# Notebook: an antibody Fv against a putative HTH transcription regulator

The target was a putative transcription regulator with an HTH domain, from Oscillatoriophycideae. Its binding site poses a mixed chemical problem. Leucines and a tyrosine on the helices offer greasy surface, but glutamates, lysines and an arginine sit among them, and a proline-rich loop runs alongside. A binder has to bury nonpolar side chains without stranding charge. All structures and binding outcomes here were computed, not measured, and would need experiments to confirm them.

Target sequence: MMSGLKTPSNYYLELVTSFPPRPITNEEELIANQNRINFILDKGLLNEDEKDYLRVFGMLVYEYEEKHKPMPKLEGVDLLKAVMEE

Starting binder, VH then VL, each numbered sequentially from its first residue: VH: QVQLVQSGAEVKKPGASVKVSCKVSGYNLFALIVHWVRQAPGKGLEWMGGFPSVFDSAIYAQKFQGRVTMTEDTSTDTAYMELSSLRSEDTAVYYCATSSFFISGSPILDPWGRGTLVTVSS VL: QSALTQPPSASGSPGQSVTISCTGTSSDVGAYGYFSWYQQHPGKAPKLMIYENSKRPSGVPDRFSGSKSGNTASLTVSGLQAEDEADYYCSSRGSSAVTAVFGTGTKVTVL

In the starting model, VH Phe30 lay against target Lys51, Leu54 and Arg55, while VH Phe55 covered Gly58, Met59 and Tyr62. VH Asn28 hydrogen-bonded to the backbone of Gly44. On the other chain, VL Tyr34 rested on Pro70, and VL Arg93 paired with Glu66. Each mutant below was compared with the parent sequence, meaning the best design up to that point.

1. VL serine 95 to lysine: the mutant was predicted to bind the target about the same as the parent sequence, which was kept. Ser95 sat at the edge of the interface, near target Glu66, and Lys95 made no firmer contact. A positive charge near a glutamate might have been expected to help, but no salt bridge formed in the model.

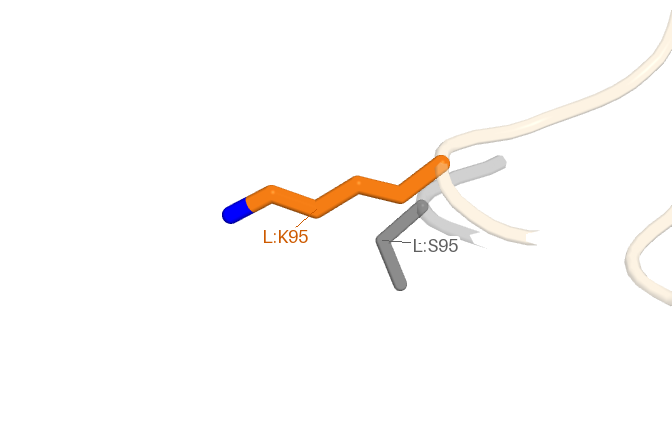
VL serine 95 to lysine, old side chain gray and new one orange; no target residue (blue) is close enough to be drawn. Here and below, any dashes link polar atoms that lie close in one sampled model; a bond that most other predictions lack is treated as absent in the text.

2. With VH phenylalanine 55 to valine in the sequence, affinity was expected to be lower, so the parent sequence stayed. Phe55 had covered target Gly58, Met59 and Tyr62; Val55 held no steady contact. The VL Arg93 hydrogen bond to the backbone of Glu65 also went. Valine was probably too small to fill the space.

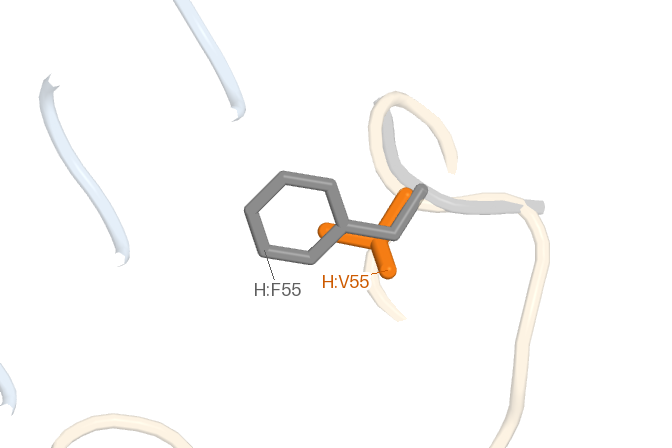
VH phenylalanine 55 to valine, with the old binder laid onto the new pose; no target residue is close enough to be drawn.

3. Predicted binding change for VH phenylalanine 55 to leucine: none, and the parent sequence was retained. Leu55 still lay against target Tyr62 but gave up Gly58 and Met59. VL Arg93 lost its salt bridge with Glu66, while VL Ser96 gained hydrogen bonds to Tyr62 and Glu66. Leucine, larger than valine, perhaps kept enough nonpolar surface here.

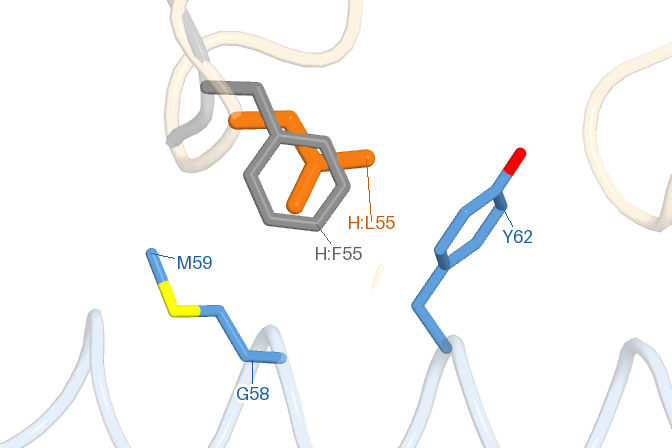
VH phenylalanine 55 to leucine, with target residues Gly58, Met59 and Tyr62.

4. Predicted affinity for the VL serine 96 to arginine mutant went up, and this swap was carried forward. Ser96 had made only slight contact with target Tyr62 and Glu66. Arg96 hydrogen-bonded to Tyr62 and formed a salt bridge with Glu66, and its neighbours VL Ala97 and Val98 settled against the target too. VH Phe101 lost its contact with Tyr62. The likely reason for the gain is opposite charge meeting Glu66.

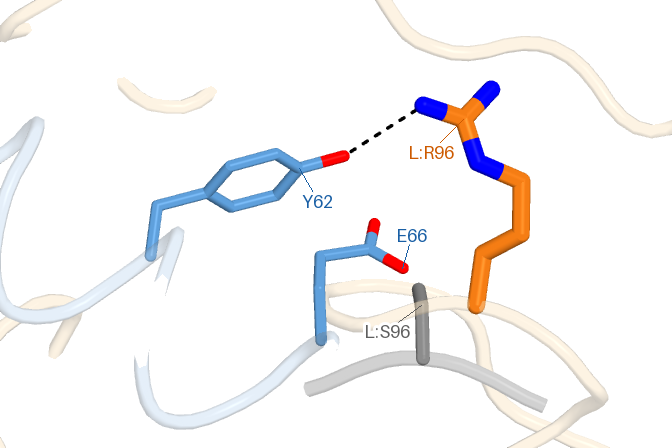
VL serine 96 to arginine, with target residues Tyr62 and Glu66.

5. VH serine 104 to lysine together with VL alanine 97 to tyrosine was likely, relative to the parent sequence, detrimental to binding the target, and neither swap was kept. Ser104 had hydrogen-bonded to target Glu65; Lys104 turned to Glu27 and Leu30, with a salt bridge to Glu27. Tyr97 stayed on Tyr62 and Glu65, and its backbone hydrogen-bonded to Glu66. VL Val98 lost its place on Tyr62. The contacts do not settle which swap did the harm.

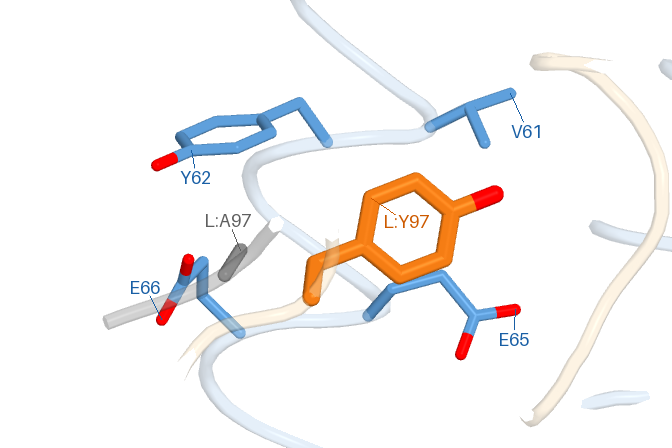
VL alanine 97 to tyrosine, with target residues Val61, Tyr62, Glu65 and Glu66.

6. VH phenylalanine 30 to histidine: this mutant was predicted to bind the target far worse, and the parent sequence stood. Phe30 had touched target Leu46, Lys51, Leu54 and Arg55; His30 kept only Leu46. Nearby, VH Asn28 lost its hydrogen bond to the Gly44 backbone and VH Ala31 its contact with Leu41. Histidine is smaller and more polar than phenylalanine, which probably suits this greasy spot poorly.

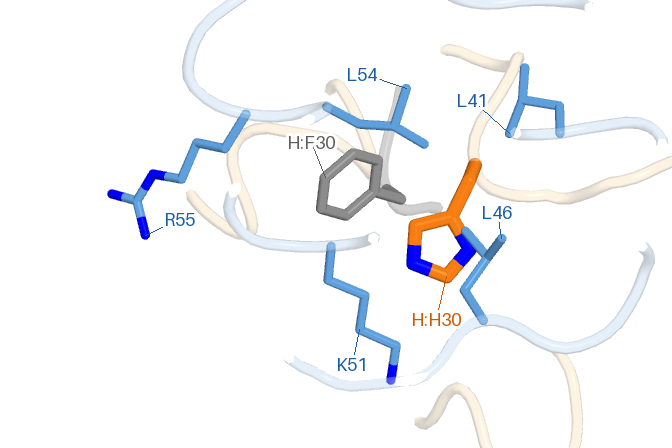
VH phenylalanine 30 to histidine, with target residues Leu41, Leu46, Lys51, Leu54 and Arg55.

7. With VH asparagine 28 to leucine and VH isoleucine 103 to leucine both in the sequence, affinity was expected to be higher, and the pair became part of the parent sequence. Asn28 had hydrogen-bonded to the backbone of target Gly44; Leu28 instead lay against Gly44 and Leu46. Residue 103 stayed at the margin, near Gln34, before and after. A nonpolar side chain facing Leu46 may explain the gain, but the two swaps were not separated.

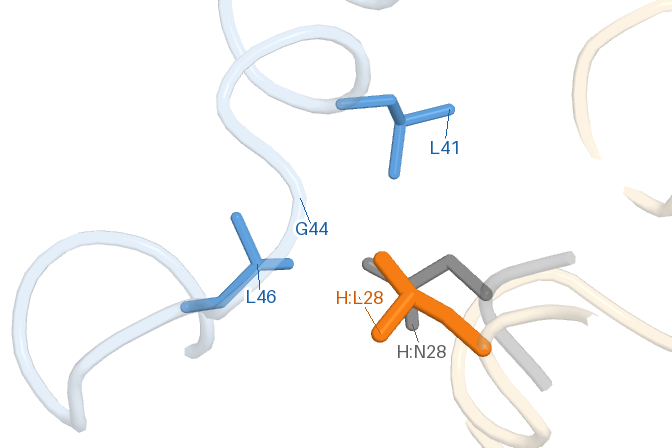
VH asparagine 28 to leucine, with target residues Leu41, Gly44 and Leu46.

8. Predicted binding change for VH phenylalanine 101 to valine, VH leucine 103 to isoleucine and VL tyrosine 34 to serine, made together: a large decrease. None was kept. Phe101 had rested on target Gly58, and Tyr34 on Pro70 and Pro72; Val101 and Ser34 held nothing steadily. New polar contacts from VH Ser104 and VL Arg93 to Glu65 did not make up for it. Lost nonpolar surface is the likely cause, though the share of each swap is unknown.

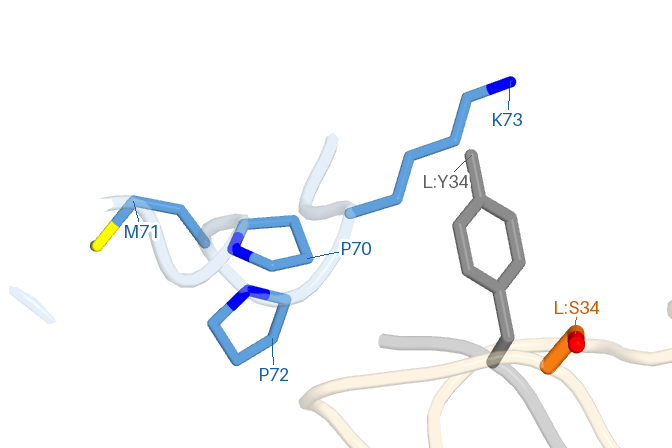
VL tyrosine 34 to serine, with target residues Pro70, Met71, Pro72 and Lys73.

9. Predicted affinity for the VH serine 100 to asparagine mutant stayed about the same, and the parent sequence was unchanged. Neither Ser100 nor Asn100 had a steady contact with the target, which probably explains the indifference.

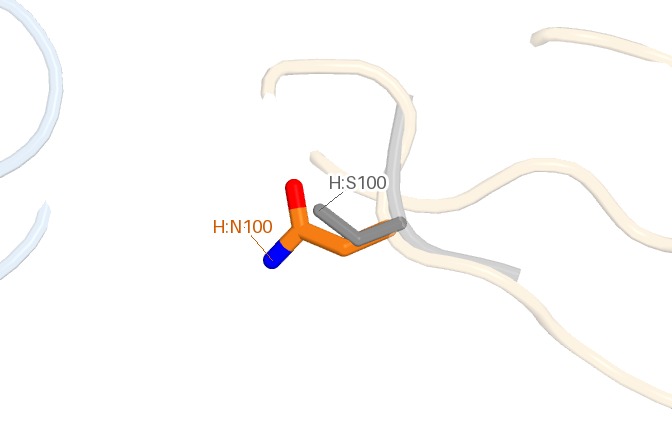
VH serine 100 to asparagine; no target residue is close enough to be drawn.

10. VH phenylalanine 30 to asparagine was likely, relative to the parent sequence, strongly detrimental to binding the target, and was dropped. Phe30 had covered target Leu46, Lys51, Leu54 and Arg55. The mutant's modelled interface was too uncertain to read contacts from. Asparagine, small and polar, offers little to a nonpolar surface.

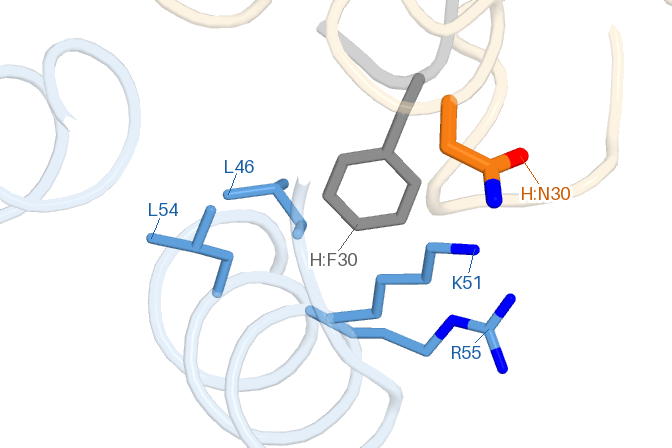
VH phenylalanine 30 to asparagine, with target residues Leu46, Lys51, Leu54 and Arg55.

11. VH leucine 28 to glutamate, VH alanine 31 to asparagine and VL tyrosine 32 to tryptophan: the triple mutant was predicted to bind the target far worse, and the parent sequence remained. Leu28 had lain on target Gly44 and Leu46, and Ala31 on Leu41, while Tyr32 only grazed Lys69 and Pro70. Again no trustworthy interface emerged. Charge and polarity placed against leucines probably hurt, but the three swaps cannot be told apart.

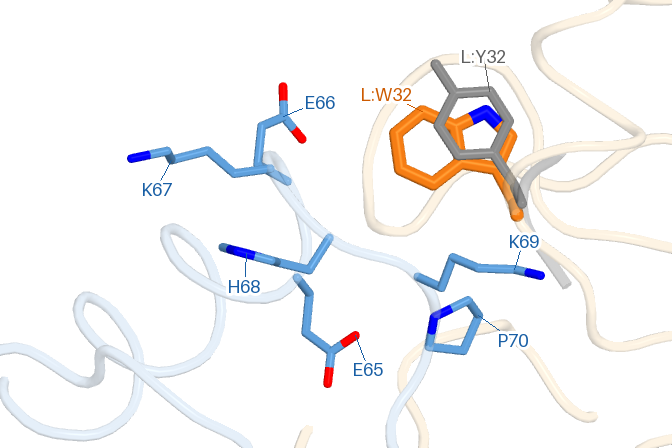
VL tyrosine 32 to tryptophan, laid onto the earlier design's pose, with target residues Glu65, Glu66, Lys67, His68, Lys69 and Pro70.

12. With VL tyrosine 34 to leucine in the sequence, affinity was expected to be about unchanged, and the swap was not adopted. Tyr34 had rested on target Pro70 and Pro72; Leu34 held no steady contact. VH Ile59 gained a contact with Tyr62, which may have offset the loss.

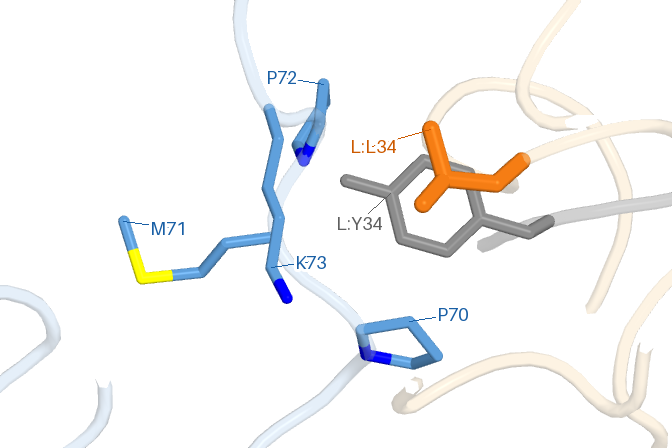
VL tyrosine 34 to leucine, with target residues Pro70, Met71, Pro72 and Lys73.

13. Predicted binding change for VL alanine 31 to glycine, VL glycine 33 to serine and VL tyrosine 34 to leucine, made together: an increase. All three were carried forward. The binder shifted on the target. Ser33 now met Lys69 and hydrogen-bonded to the backbone of Pro70, Leu34 lay across Pro70, Met71 and Pro72, and VH Leu103 reached Leu79. Since leucine 34 alone had made no difference, the gain seems to need Gly31, Ser33 or both.

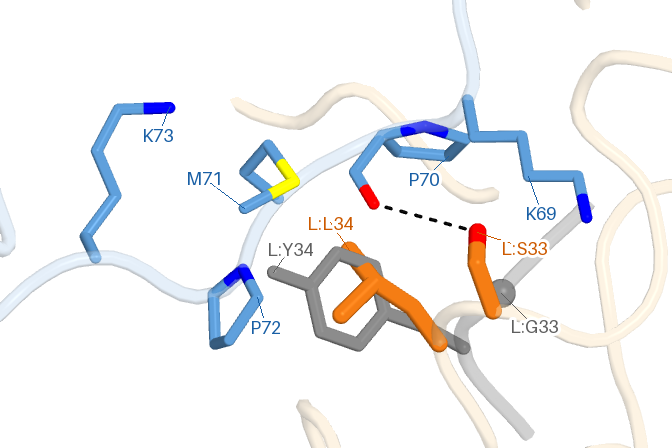
VL tyrosine 34 to leucine and glycine 33 to serine, with target residues Lys69, Pro70, Met71, Pro72 and Lys73.

14. Predicted affinity for the mutant with VH phenylalanine 30 to tyrosine, VL valine 29 to tryptophan and VL leucine 34 to tryptophan went down sharply, and the parent sequence held. Tyr30 kept much of its surface contact and hydrogen-bonded to the backbone of target Lys51. Trp29, however, left Lys67 and His68, and Trp34 lost the proline loop. The binder shifted, and VH Leu103 came away from Leu79. The bulky tryptophans probably fitted poorly, though tyrosine 30 is not cleared.

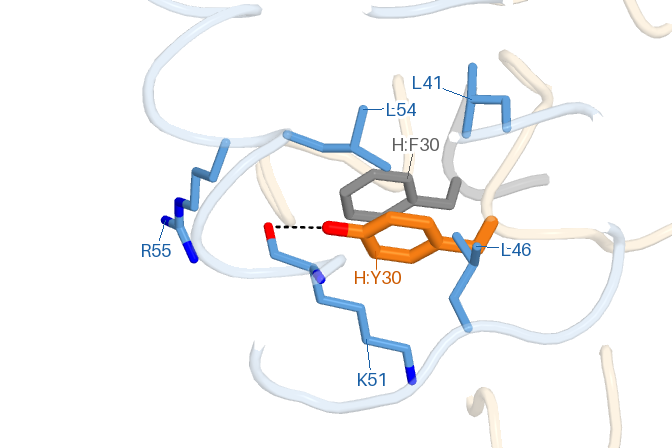
VH phenylalanine 30 to tyrosine, with target residues Leu41, Leu46, Lys51, Leu54 and Arg55.

15. VL serine 33 to glutamine was likely, relative to the parent sequence, neutral for binding the target, and was not adopted. Gln33 stayed against target Lys69 but lost Ser33's hydrogen bond to the Pro70 backbone. That bond alone may therefore count for little.

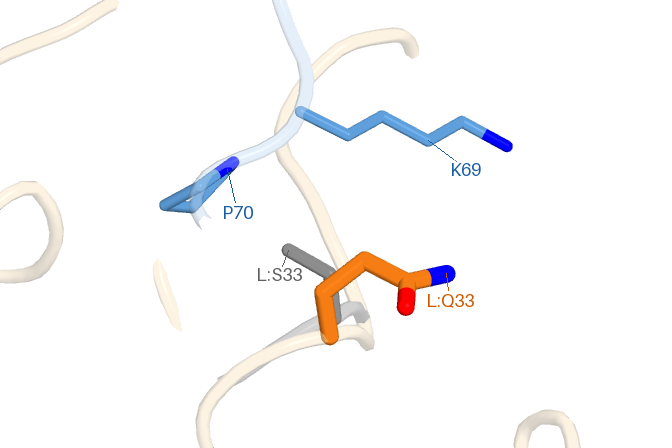
VL serine 33 to glutamine, with target residues Lys69 and Pro70.

16. VL serine 33 to asparagine with VL leucine 34 to tyrosine: the double mutant was predicted to bind the target worse, and the parent sequence stayed. Asn33 touched target Pro70 but lost the backbone hydrogen bond and Lys69. Tyr34 kept only Pro72 of the three loop residues Leu34 had covered. The binder shifted, and VH Leu103 again lost Leu79. Reduced contact with the loop probably mattered, without showing which swap was to blame.

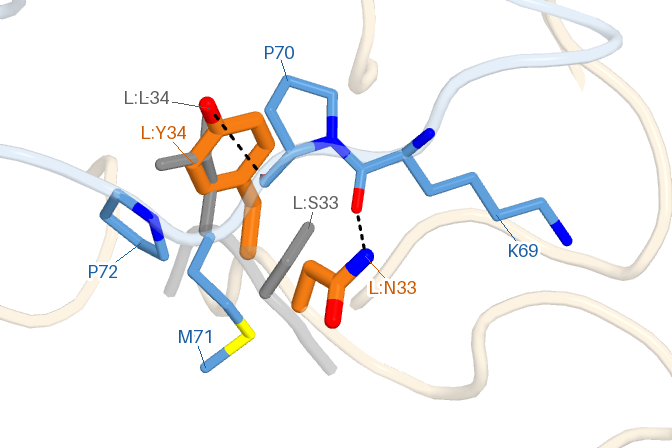
VL leucine 34 to tyrosine and serine 33 to asparagine, with target residues Lys69, Pro70, Met71 and Pro72.

17. With VH leucine 28 to methionine, VH phenylalanine 30 to valine and VH serine 104 to alanine in the sequence, affinity was expected to be far lower, and none was kept. Met28 still found nonpolar neighbours, target Leu41 and Leu46. Val30 only brushed Leu54, where Phe30 had covered Lys51, Leu54 and Arg55. Valine's smaller size is a plausible cause, but the other swaps may have contributed.

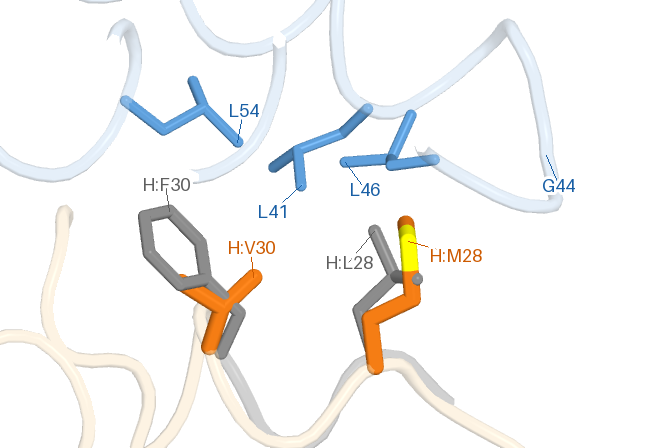
VH leucine 28 to methionine and phenylalanine 30 to valine, with the old binder laid onto the new pose and target residues Leu41, Gly44, Leu46 and Leu54.

The best design overall was therefore the mutant from paragraph 13, predicted to bind far better than the starting binder. It carries VH Leu28 and Leu103, and VL Gly31, Ser33, Leu34 and Arg96.

Final binder, VH then VL: VH: QVQLVQSGAEVKKPGASVKVSCKVSGYLLFALIVHWVRQAPGKGLEWMGGFPSVFDSAIYAQKFQGRVTMTEDTSTDTAYMELSSLRSEDTAVYYCATSSFFLSGSPILDPWGRGTLVTVSS VL: QSALTQPPSASGSPGQSVTISCTGTSSDVGGYSLFSWYQQHPGKAPKLMIYENSKRPSGVPDRFSGSKSGNTASLTVSGLQAEDEADYYCSSRGSRAVTAVFGTGTKVTVL

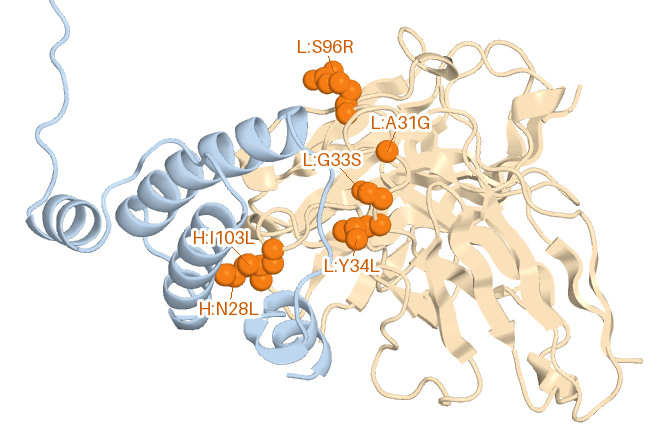
The whole final complex, target pale blue and binder pale orange, with the side chains that differ from the start as orange spheres.

What this target wants, as far as the predictions go, is nonpolar bulk on the helices and well-placed charge beside them. VH position 30 carries the most weight. It favors phenylalanine against Lys51, Leu54 and Arg55; histidine and asparagine each failed alone in the models, and valine and tyrosine fared badly in company. VH position 28 appears to favor leucine near Gly44 and Leu46, and glutamate there is a poor bet, though each of its swaps came with others. VH position 55 needs reach toward Tyr62: phenylalanine or leucine, not valine. Keeping VH Phe101 also looks prudent.

On VL, arginine at position 96 is the clearest single gain, answering Glu66 and Tyr62. At position 34, leucine works best alongside Gly31 and Ser33, lying on the Pro70 to Pro72 loop; serine and tryptophan there both appeared in much weaker combinations. Position 33 tolerates serine or glutamine. VL position 95 and VH position 100 accepted the one swap each was given, with no predicted benefit. The things to avoid are small or polar replacements at VH position 30 and, more tentatively, tryptophan in the VL loop that meets the prolines. A new salt bridge is no guarantee either: the one lysine 104 made with Glu27 came in a mutant predicted to be weaker.